# Designing a minibinder against a FlgD Ig-like domain-containing protein

The starting design is a helical minibinder of 79 residues that lays its second helix across strands and loops of the target, a FlgD Ig-like domain-containing protein.

Target sequence: MFNSYLLGSGAPAVASFEITPSDTTTFPRAIRAVTINAGGTLAWRGDDGQINQTSPLPAGTYPLSADRILESGTTATGITGWV

Starting design: SMKTFEEVVDEALDIVSAEFEKNGGKYDDVLVQFMFLAVIDVLIENGWMSDDALDLDLIEEAFSQVREKFIAKYGLKPQ

Predicted structure:
């Protein structure tokens, strides 16, 4: 078993924006994290085109790679996307 | 020949316009978030910004210009 190291310096600058979930709109560039202010489920589409849905999550910031945040299956609110 | 900033803005405007028309001409929060991400994508793809070091001032300027041109193109007014 090999240990992995996080290699890199100069972590990228991030931009953020408020997300309104949509079942039909694909982001022209995937987000790399979300912040939710009111807990609930999160439904999202990943790089591979697969739809994922979480159990209820507490408020917090979650790393993920998504090109959609879906309205169907998302009960979390106050969602911020990070790029 | 590298695209000028105005040409990059116009490319982003074309992308947003296509999405707007595809989704029934709704100028809503979903389209605005799409516009923000389209601006970032086009800036990176045309070499104006690196995907590992976003330039927030450049994004804001390009977004402002795309939004202004979009509103003018479709004759939109705030609700």
């Amino acid at each position: 078993m090999f240990n992995s190291y996080l290699l890199g310096s100069g972590a990228p600058a991030v931009a953020s924006f408020e997300i309104t979930p949509s079942d039909t709109t694909t982001f022209p560039r995937a987000i790399r994290a979300v912040t939710i202010n009111a807990g609930g489920t999160l439904a999202w589409r990943g790089d591979d085109g697969q739809i994922n849905q979480t159990s209820p999550l507490p408020a917090g910031t979650y790393p993920l790679s998504a090109d959609r945040i879906l309205e169907s299956g998302t009960t979390a609110t106050g969602i911020t996307g990070w790029v | 020949s590298m695209k000028t900033f105005e040409e990059v803005v116009d490319e982003a405007l074309d992308i947003v316009s296509a999405e707007f028309e595809k989704n029934g001409g709704k100028y809503d929060d979903v389209l605005v978030q799409f516009m923000f991400l389209a601006v970032i994508d086009v800036l990176i793809e045309n070499g104006w910004m690196s995907d590992d070091a976003l330039d927030l001032d450049l994004i804001e300027e390009a977004f402002s210009q795309v939004r202004e041109k979009f509103i003018a193109k479709y004759g939109l007014k705030p609700q």

Along that helix, binder V30, F34, F36, L37 and A38 cover a surface that includes target A15, F17, T25, F27 and P28. Binder Q33 hydrogen-bonds to the backbone of target T20, while binder D41 and E45 form salt bridges with target R29. The following loop reaches target V14, R32 and V83.

Every structure here, and every gain, loss or tie, is a computational estimate rather than a measurement. Each candidate changes the binder of the best design so far and is compared with that design.

## 1. E19L/A53L

Binder E19, in the first helix, grazes target T25, and loop residue A53 only brushes target P12 and A13. Both become leucine. Predicted affinity falls sharply, and the pair is dropped. The complex cannot be modelled with confidence, and such faint original contacts do not explain why.

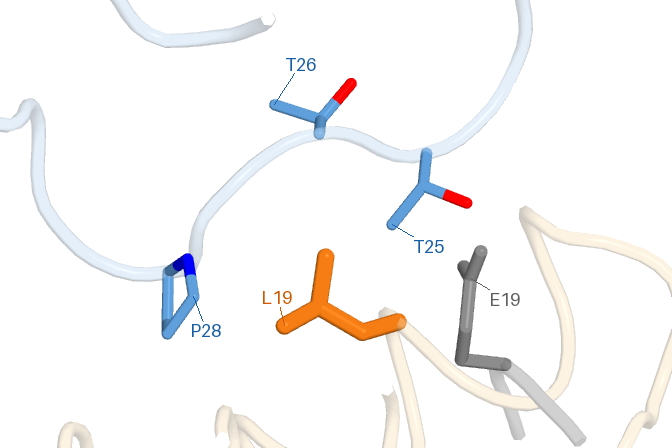
E19L beside target T25, T26 and P28, with the old side chain in gray, the new one in orange and target residues in blue. Only one of the repeated predictions is pictured each time, with dashes for its possible hydrogen bonds; a bond that most other predictions lack is treated as absent in the text.

## 2. Q33V

Binder Q33 lies against target F17 and hydrogen-bonds to the backbone of target T20. With valine here, computed binding goes down steeply and no reliable pose emerges. Valine has no polar group in its side chain, so the loss of that hydrogen bond is a likely cause. Q33 stays.

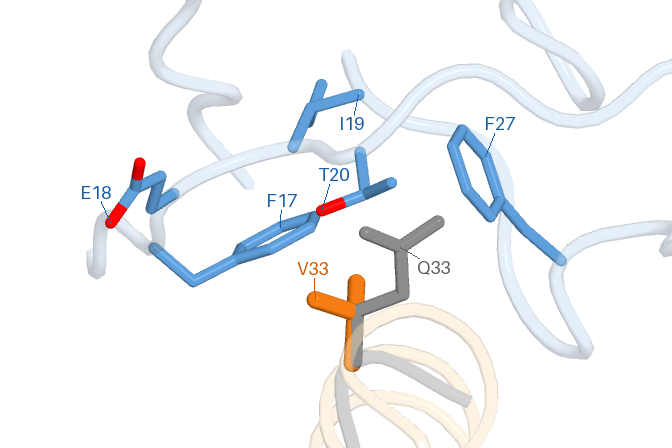
Q33V laid onto the earlier design's pose, near target F17, T20 and F27.

## 3. Q33H/F34Y

Histidine replaces the glutamine that meets target F17 and T20, and tyrosine replaces binder F34, which rests on target T25 and P28. This candidate is expected to be a much weaker binder and is set aside. Its placement is uncertain. A rigid histidine ring may miss the backbone bond, or the tyrosine hydroxyl may lack room; the two effects cannot be separated.

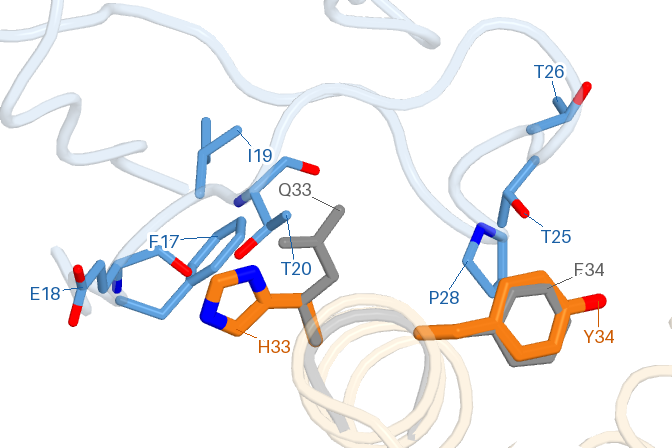
Q33H/F34Y laid onto the earlier design's pose, with target F17, T20, T25 and P28.

## 4. V30P

Binder V30, early in the second helix, contacts target T20, S22 and T25. Proline makes the design far inferior by the score, with no dependable model of the complex. It lacks a backbone NH and restricts the chain, which may distort the helix where it meets this target loop. V30 is retained.

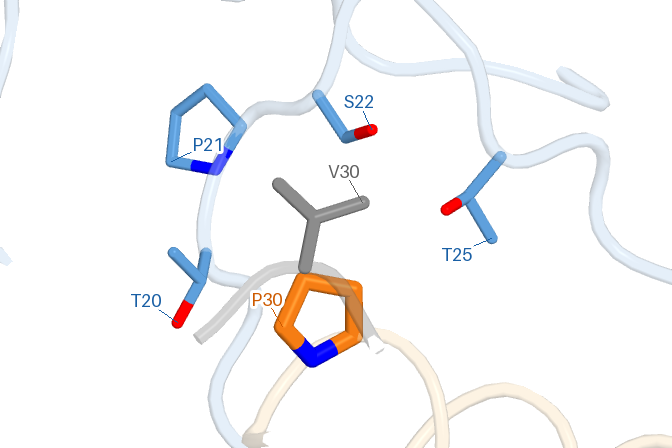
V30P next to target T20, S22 and T25.

## 5. A38M/I44L

In the second helix, A38 touches target P28 and I44 leans on target R29. Predicted affinity decreases when they become methionine and leucine, so neither is kept. The pose is again unreliable. Methionine may be too long for the space beside the target's proline, although the reshaped side chain at 44 could also be responsible.

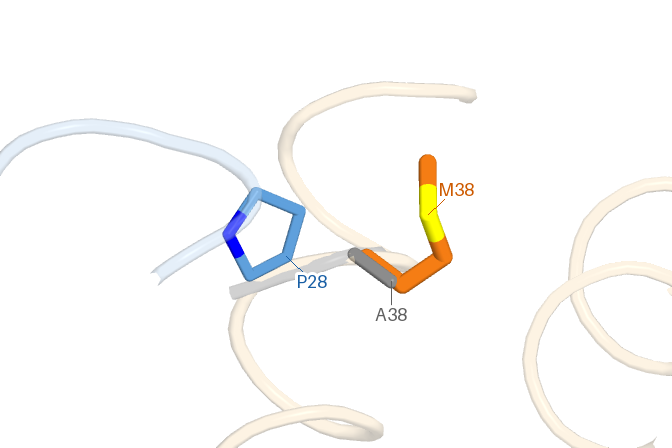
A38M beside target P28.

## 6. N23E/Q33D

Binder N23, in the first helix, lightly touches target T24 and T25, while Q33 meets target F17 and the T20 backbone. Computed binding is essentially level with both residues acidic, and the starting design remains the best so far.

The new E23 hydrogen-bonds to target T24, and D33 preserves both the F17 contact and the bond to T20. A shorter polar side chain therefore seems able to serve at 33, though one change could be masking the other's effect.

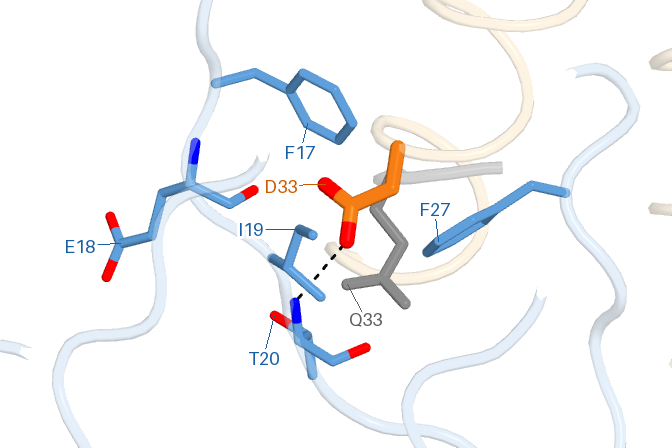
Q33D with target F17, E18, I19, T20 and F27.

## 7. D41A

Binder D41 forms a salt bridge with target R29, and alanine removes its carboxylate. Predicted affinity falls a long way, leaving no trustworthy pose. This single change suggests that the charge pair is an anchor and that binder E45 cannot secure the arginine alone. D41 stays.

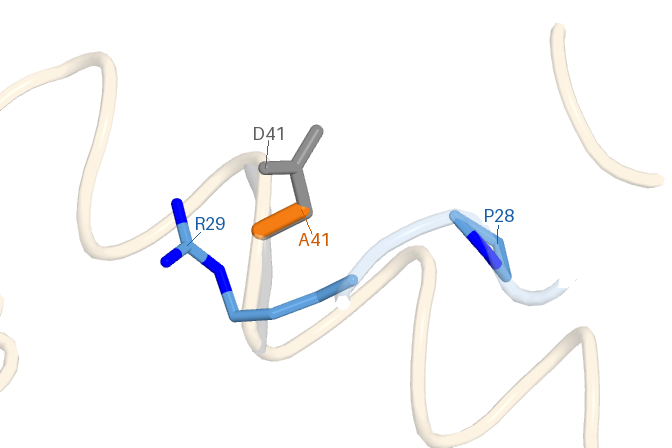
D41A laid onto the earlier design's pose, beside target P28 and R29.

## 8. Q33K/F36E

Lysine takes the place of Q33, the binder's link to target F17 and T20, and glutamate replaces F36, which covers target A15 and F17. The result is far inferior by the score and is discarded. No convincing complex is found. Either change could be at fault, since both bring a charge next to the nonpolar ring of target F17.

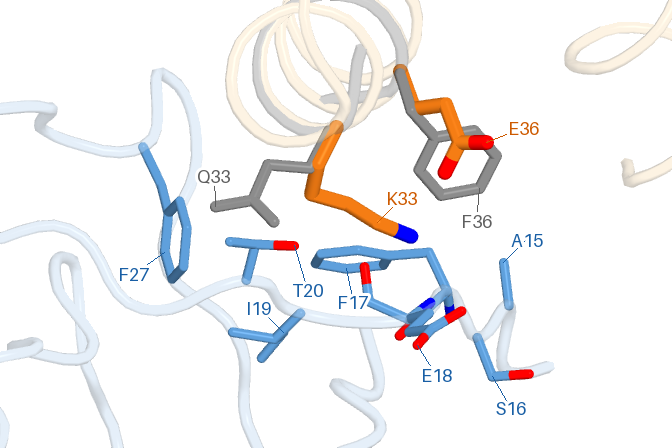
Q33K/F36E laid onto the earlier design's pose, near target A15, F17 and T20.

## 9. L37P

Binder L37 sits mid-helix against target F17, F27 and P28. Computed binding goes down heavily with proline, and the binder's position becomes uncertain. A proline here breaks the helix's backbone hydrogen bonding and probably disturbs the whole contact face. The change is not kept.

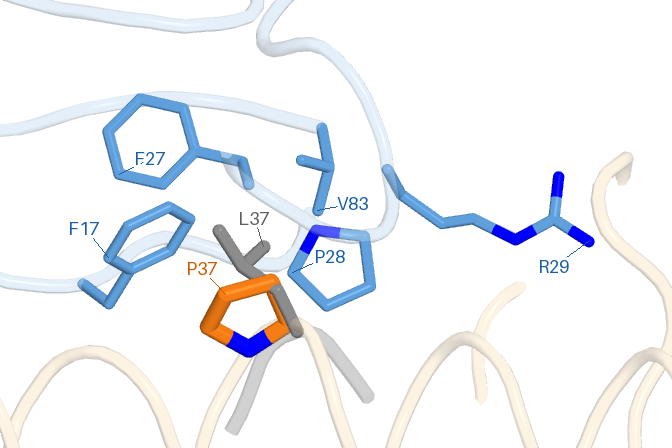
L37P among target F17, F27, P28, R29 and V83.

## 10. L37V

The same leucine, against target F17, F27 and P28, now becomes valine. Predicted affinity rises, and this candidate becomes the best design so far.

V37 keeps those partners and adds target R29. Elsewhere, binder Q33 gains packing against target T20, I40 against V83 and D41 against P28. These gains along the helix suggest that a smaller nonpolar side chain lets it settle closer to the target.

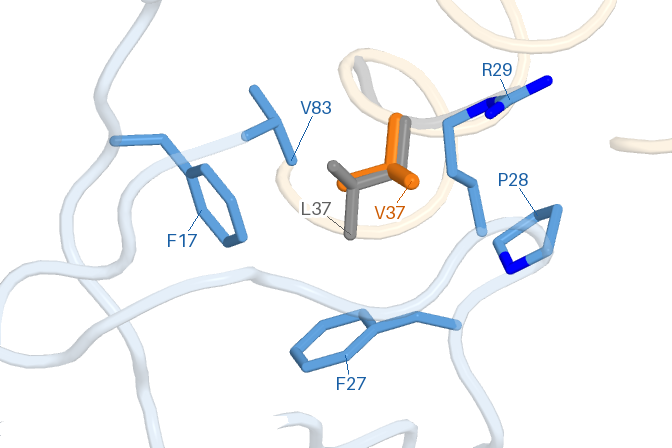
L37V with target F17, F27, P28, R29 and V83.

## 11. E19Q/D41I

Binder E19, just within reach of target T25, becomes glutamine. D41, which now contacts target P28 as well as pairing with R29, becomes isoleucine. Predicted affinity decreases greatly, and both are dropped. The complex has no well-defined arrangement. As with alanine at 41, the salt bridge is impossible, which is a plausible cause, but E19Q may contribute.

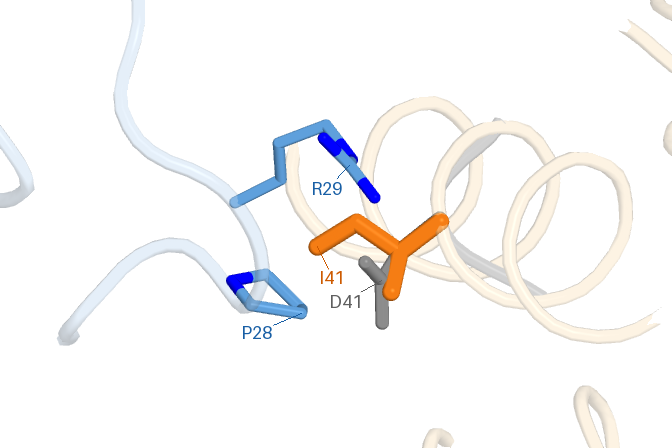
D41I laid onto the earlier design's pose, next to target P28 and R29.

## 12. Q33N

In the L37V design, binder Q33 touches target F17, I19, T20 and F27 and bonds to the T20 backbone. Shortening it to asparagine gives what is expected to be a stronger binder, and the change is carried forward.

N33 packs only against target F17, but it hydrogen-bonds to the backbone of both E18 and T20. Binder D29 also comes into contact with target T20. The shorter amide appears better placed for this exposed backbone, and the added bond seems to outweigh the lost packing.

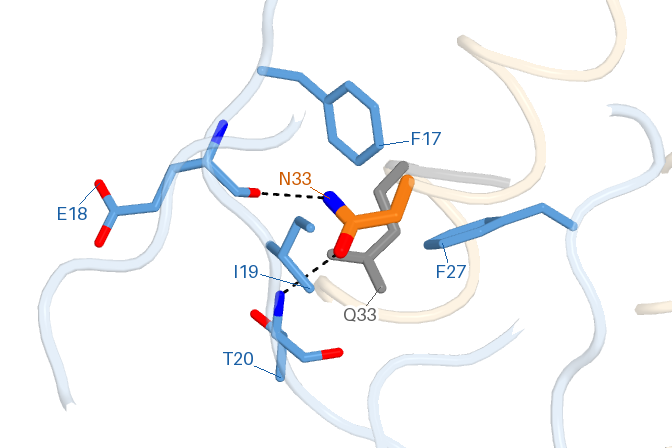
Q33N alongside target F17, E18, I19, T20 and F27.

## 13. E19W/L54R

Tryptophan replaces E19, at the fringe of target T25, and arginine replaces binder loop residue L54, which lies on target V14 and A15. Computed binding goes down by a wide margin, so the pair is abandoned. No pose is credible. A long, charged arginine may suit this small nonpolar patch poorly, but the bulky tryptophan could matter as much.

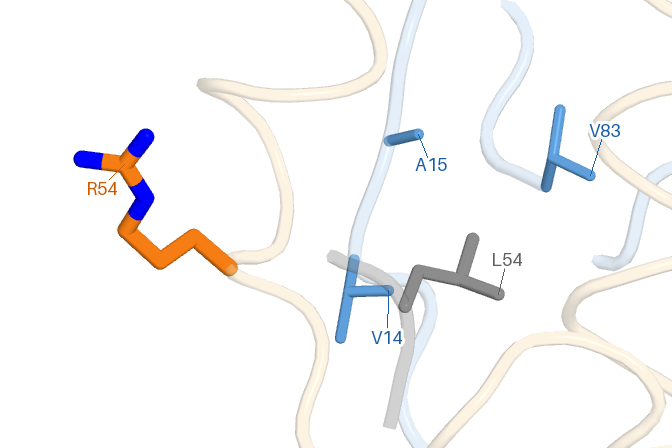
L54R laid onto the earlier design's pose, near target V14, A15 and V83.

## 14. E19V/F36K

This candidate puts valine at E19, with its slight contact to target T25, and lysine at F36, over target A15 and F17. It is expected to be a far weaker binder and is not kept. Its docking is unresolved. Both charges tried at 36 accompany large losses, consistent with a need for nonpolar cover, though neither is tested alone.

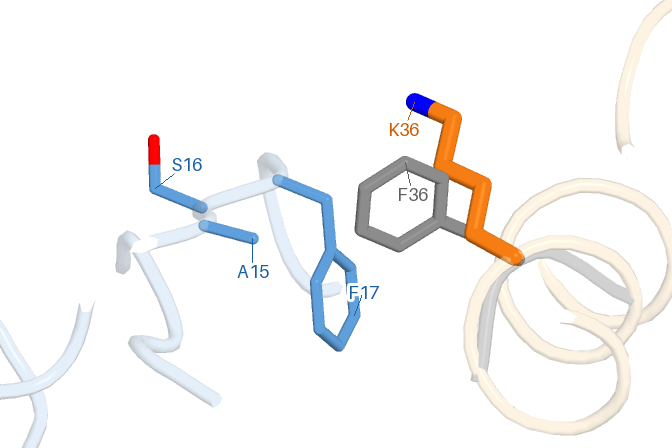
F36K laid onto the earlier design's pose, with target A15, S16 and F17.

## 15. E19D/N33Q

Binder E19, marginally touching target T25, is shortened to aspartate. N33, which contacts target F17 and bonds to the E18 and T20 backbone, reverts to glutamine. Predicted affinity falls steeply, no reliable pose remains, and both changes are dropped.

The reversion gives up asparagine's advantage, yet this sequence differs from the well-placed candidate 10 only by E19D. That implicates position 19. The contacts offer no explanation; a role in the binder's own fold is possible.

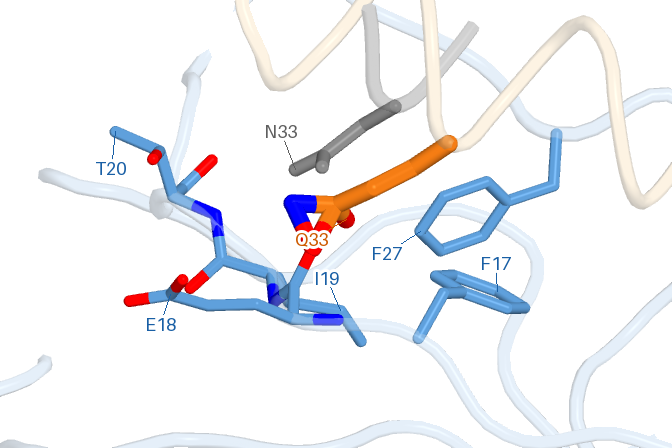
N33Q near target F17, E18, I19, T20 and F27.

## 16. D29K/I40V

In the second helix, D29 touches target T20 and I40 touches target V83. With lysine and valine in their places, predicted affinity increases, and both join L37V and Q33N in the best design so far.

K29 and V40 keep the same partners, and binder L54 regains contact with target V83. Trimming position 40 may let the loop approach, while lysine may relieve charge repulsion within this acidic binder. Neither change can be credited individually.

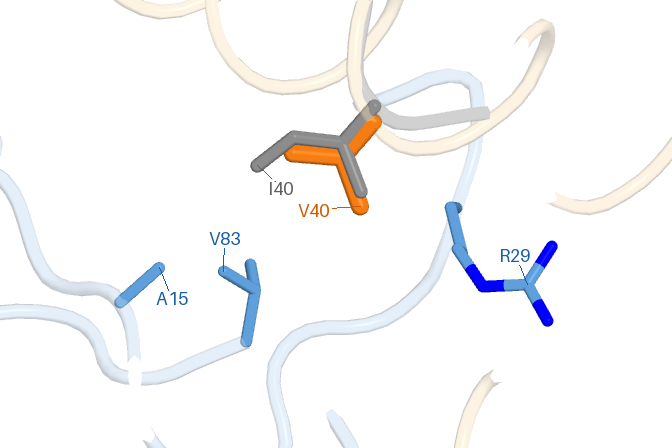
I40V with target A15, R29 and V83.

## 17. N33S/L56M

Binder N33 now lies against target F17 and I19 while bonding to the E18 and T20 backbone, and L56, in the third helix, contacts target A15. Serine and methionine at these positions are inferior by the score and are not adopted.

M56 still meets target A15. S33 keeps the F17 contact and the E18 bond but loses I19 and the T20 bond. Serine is probably too short to span both backbone sites, although an effect of methionine cannot be excluded.

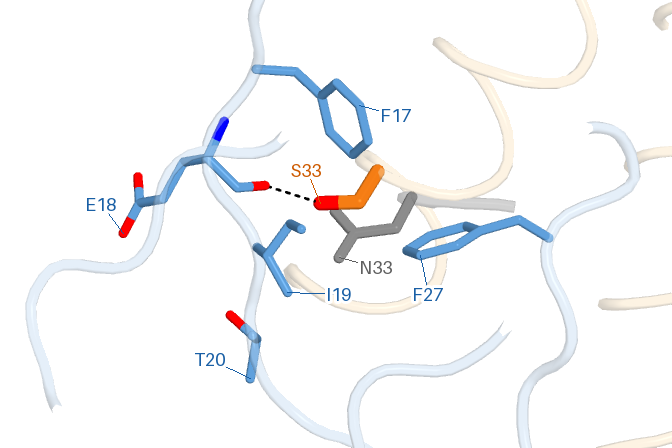
N33S beside target F17, E18, I19 and T20.

## 18. V32M/L54A

Binder V32, which has no consistent target contact, becomes methionine. L54, resting on target V14, A15 and V83, becomes alanine. Computed binding goes up, and both changes are kept.

M32 likewise makes no lasting contact, A54 touches only target V14, and binder L56 leaves target A15. The reduced contacts do not explain the gain. Methionine might stabilize the helix, or alanine might ease the loop's fit.

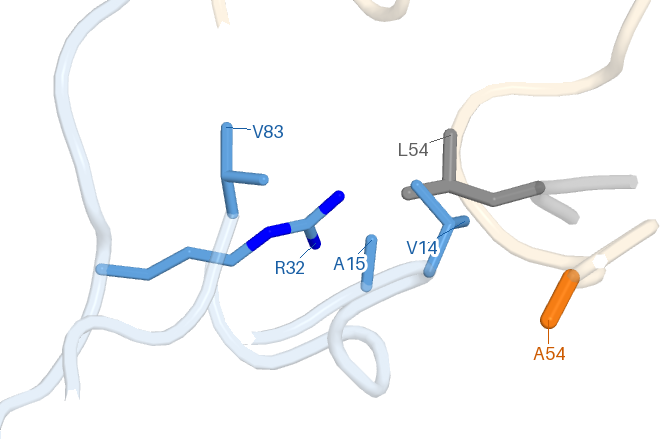
L54A with target V14, A15, R32 and V83.

## What the predictions favor for this target

Candidate 18 is the best overall, carrying D29K, V32M, Q33N, L37V, I40V and L54A. Its predicted affinity is far above that of the starting design, and its interface is modelled with confidence.

Final design: SMKTFEEVVDEALDIVSAEFEKNGGKYDKVLMNFMFVAVVDVLIENGWMSDDAADLDLIEEAFSQVREKFIAKYGLKPQ

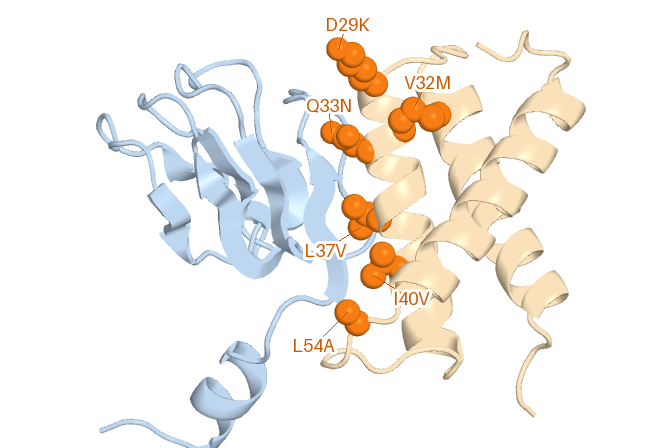
The whole final complex, with the target in pale blue, the binder in pale orange and side chains that differ from the start as orange spheres.

The predictions favor an unbroken second helix with a compact nonpolar center. Valine is preferred to leucine at binder position 37, facing target F17, F27 and P28. Around it, the best design keeps V30 on the target's T20 to T25 loop, F34 on T25, T26 and P28, and F36 on A15 and F17. Small side chains suffice at 40, against target V83, and at 54, against target V14, though each arrives with a second change.

Polar groups flank this center. Position 33 does best with asparagine, which bonds to the backbone of target E18 and T20. At the other end, the models favor keeping D41 paired with target R29, accompanied by binder E45 and I44. The backbone of binder D51 adds a hydrogen bond to target R32.

The clearest things to avoid are proline at 30 or 37, valine at 33 and loss of the acid at 41. Evidence from paired changes also argues against a charge at 36, histidine or lysine at 33, and arginine at 54. Binder E19 is best left alone: it hardly meets the target, yet every candidate that replaces it suffers a large loss in predicted affinity.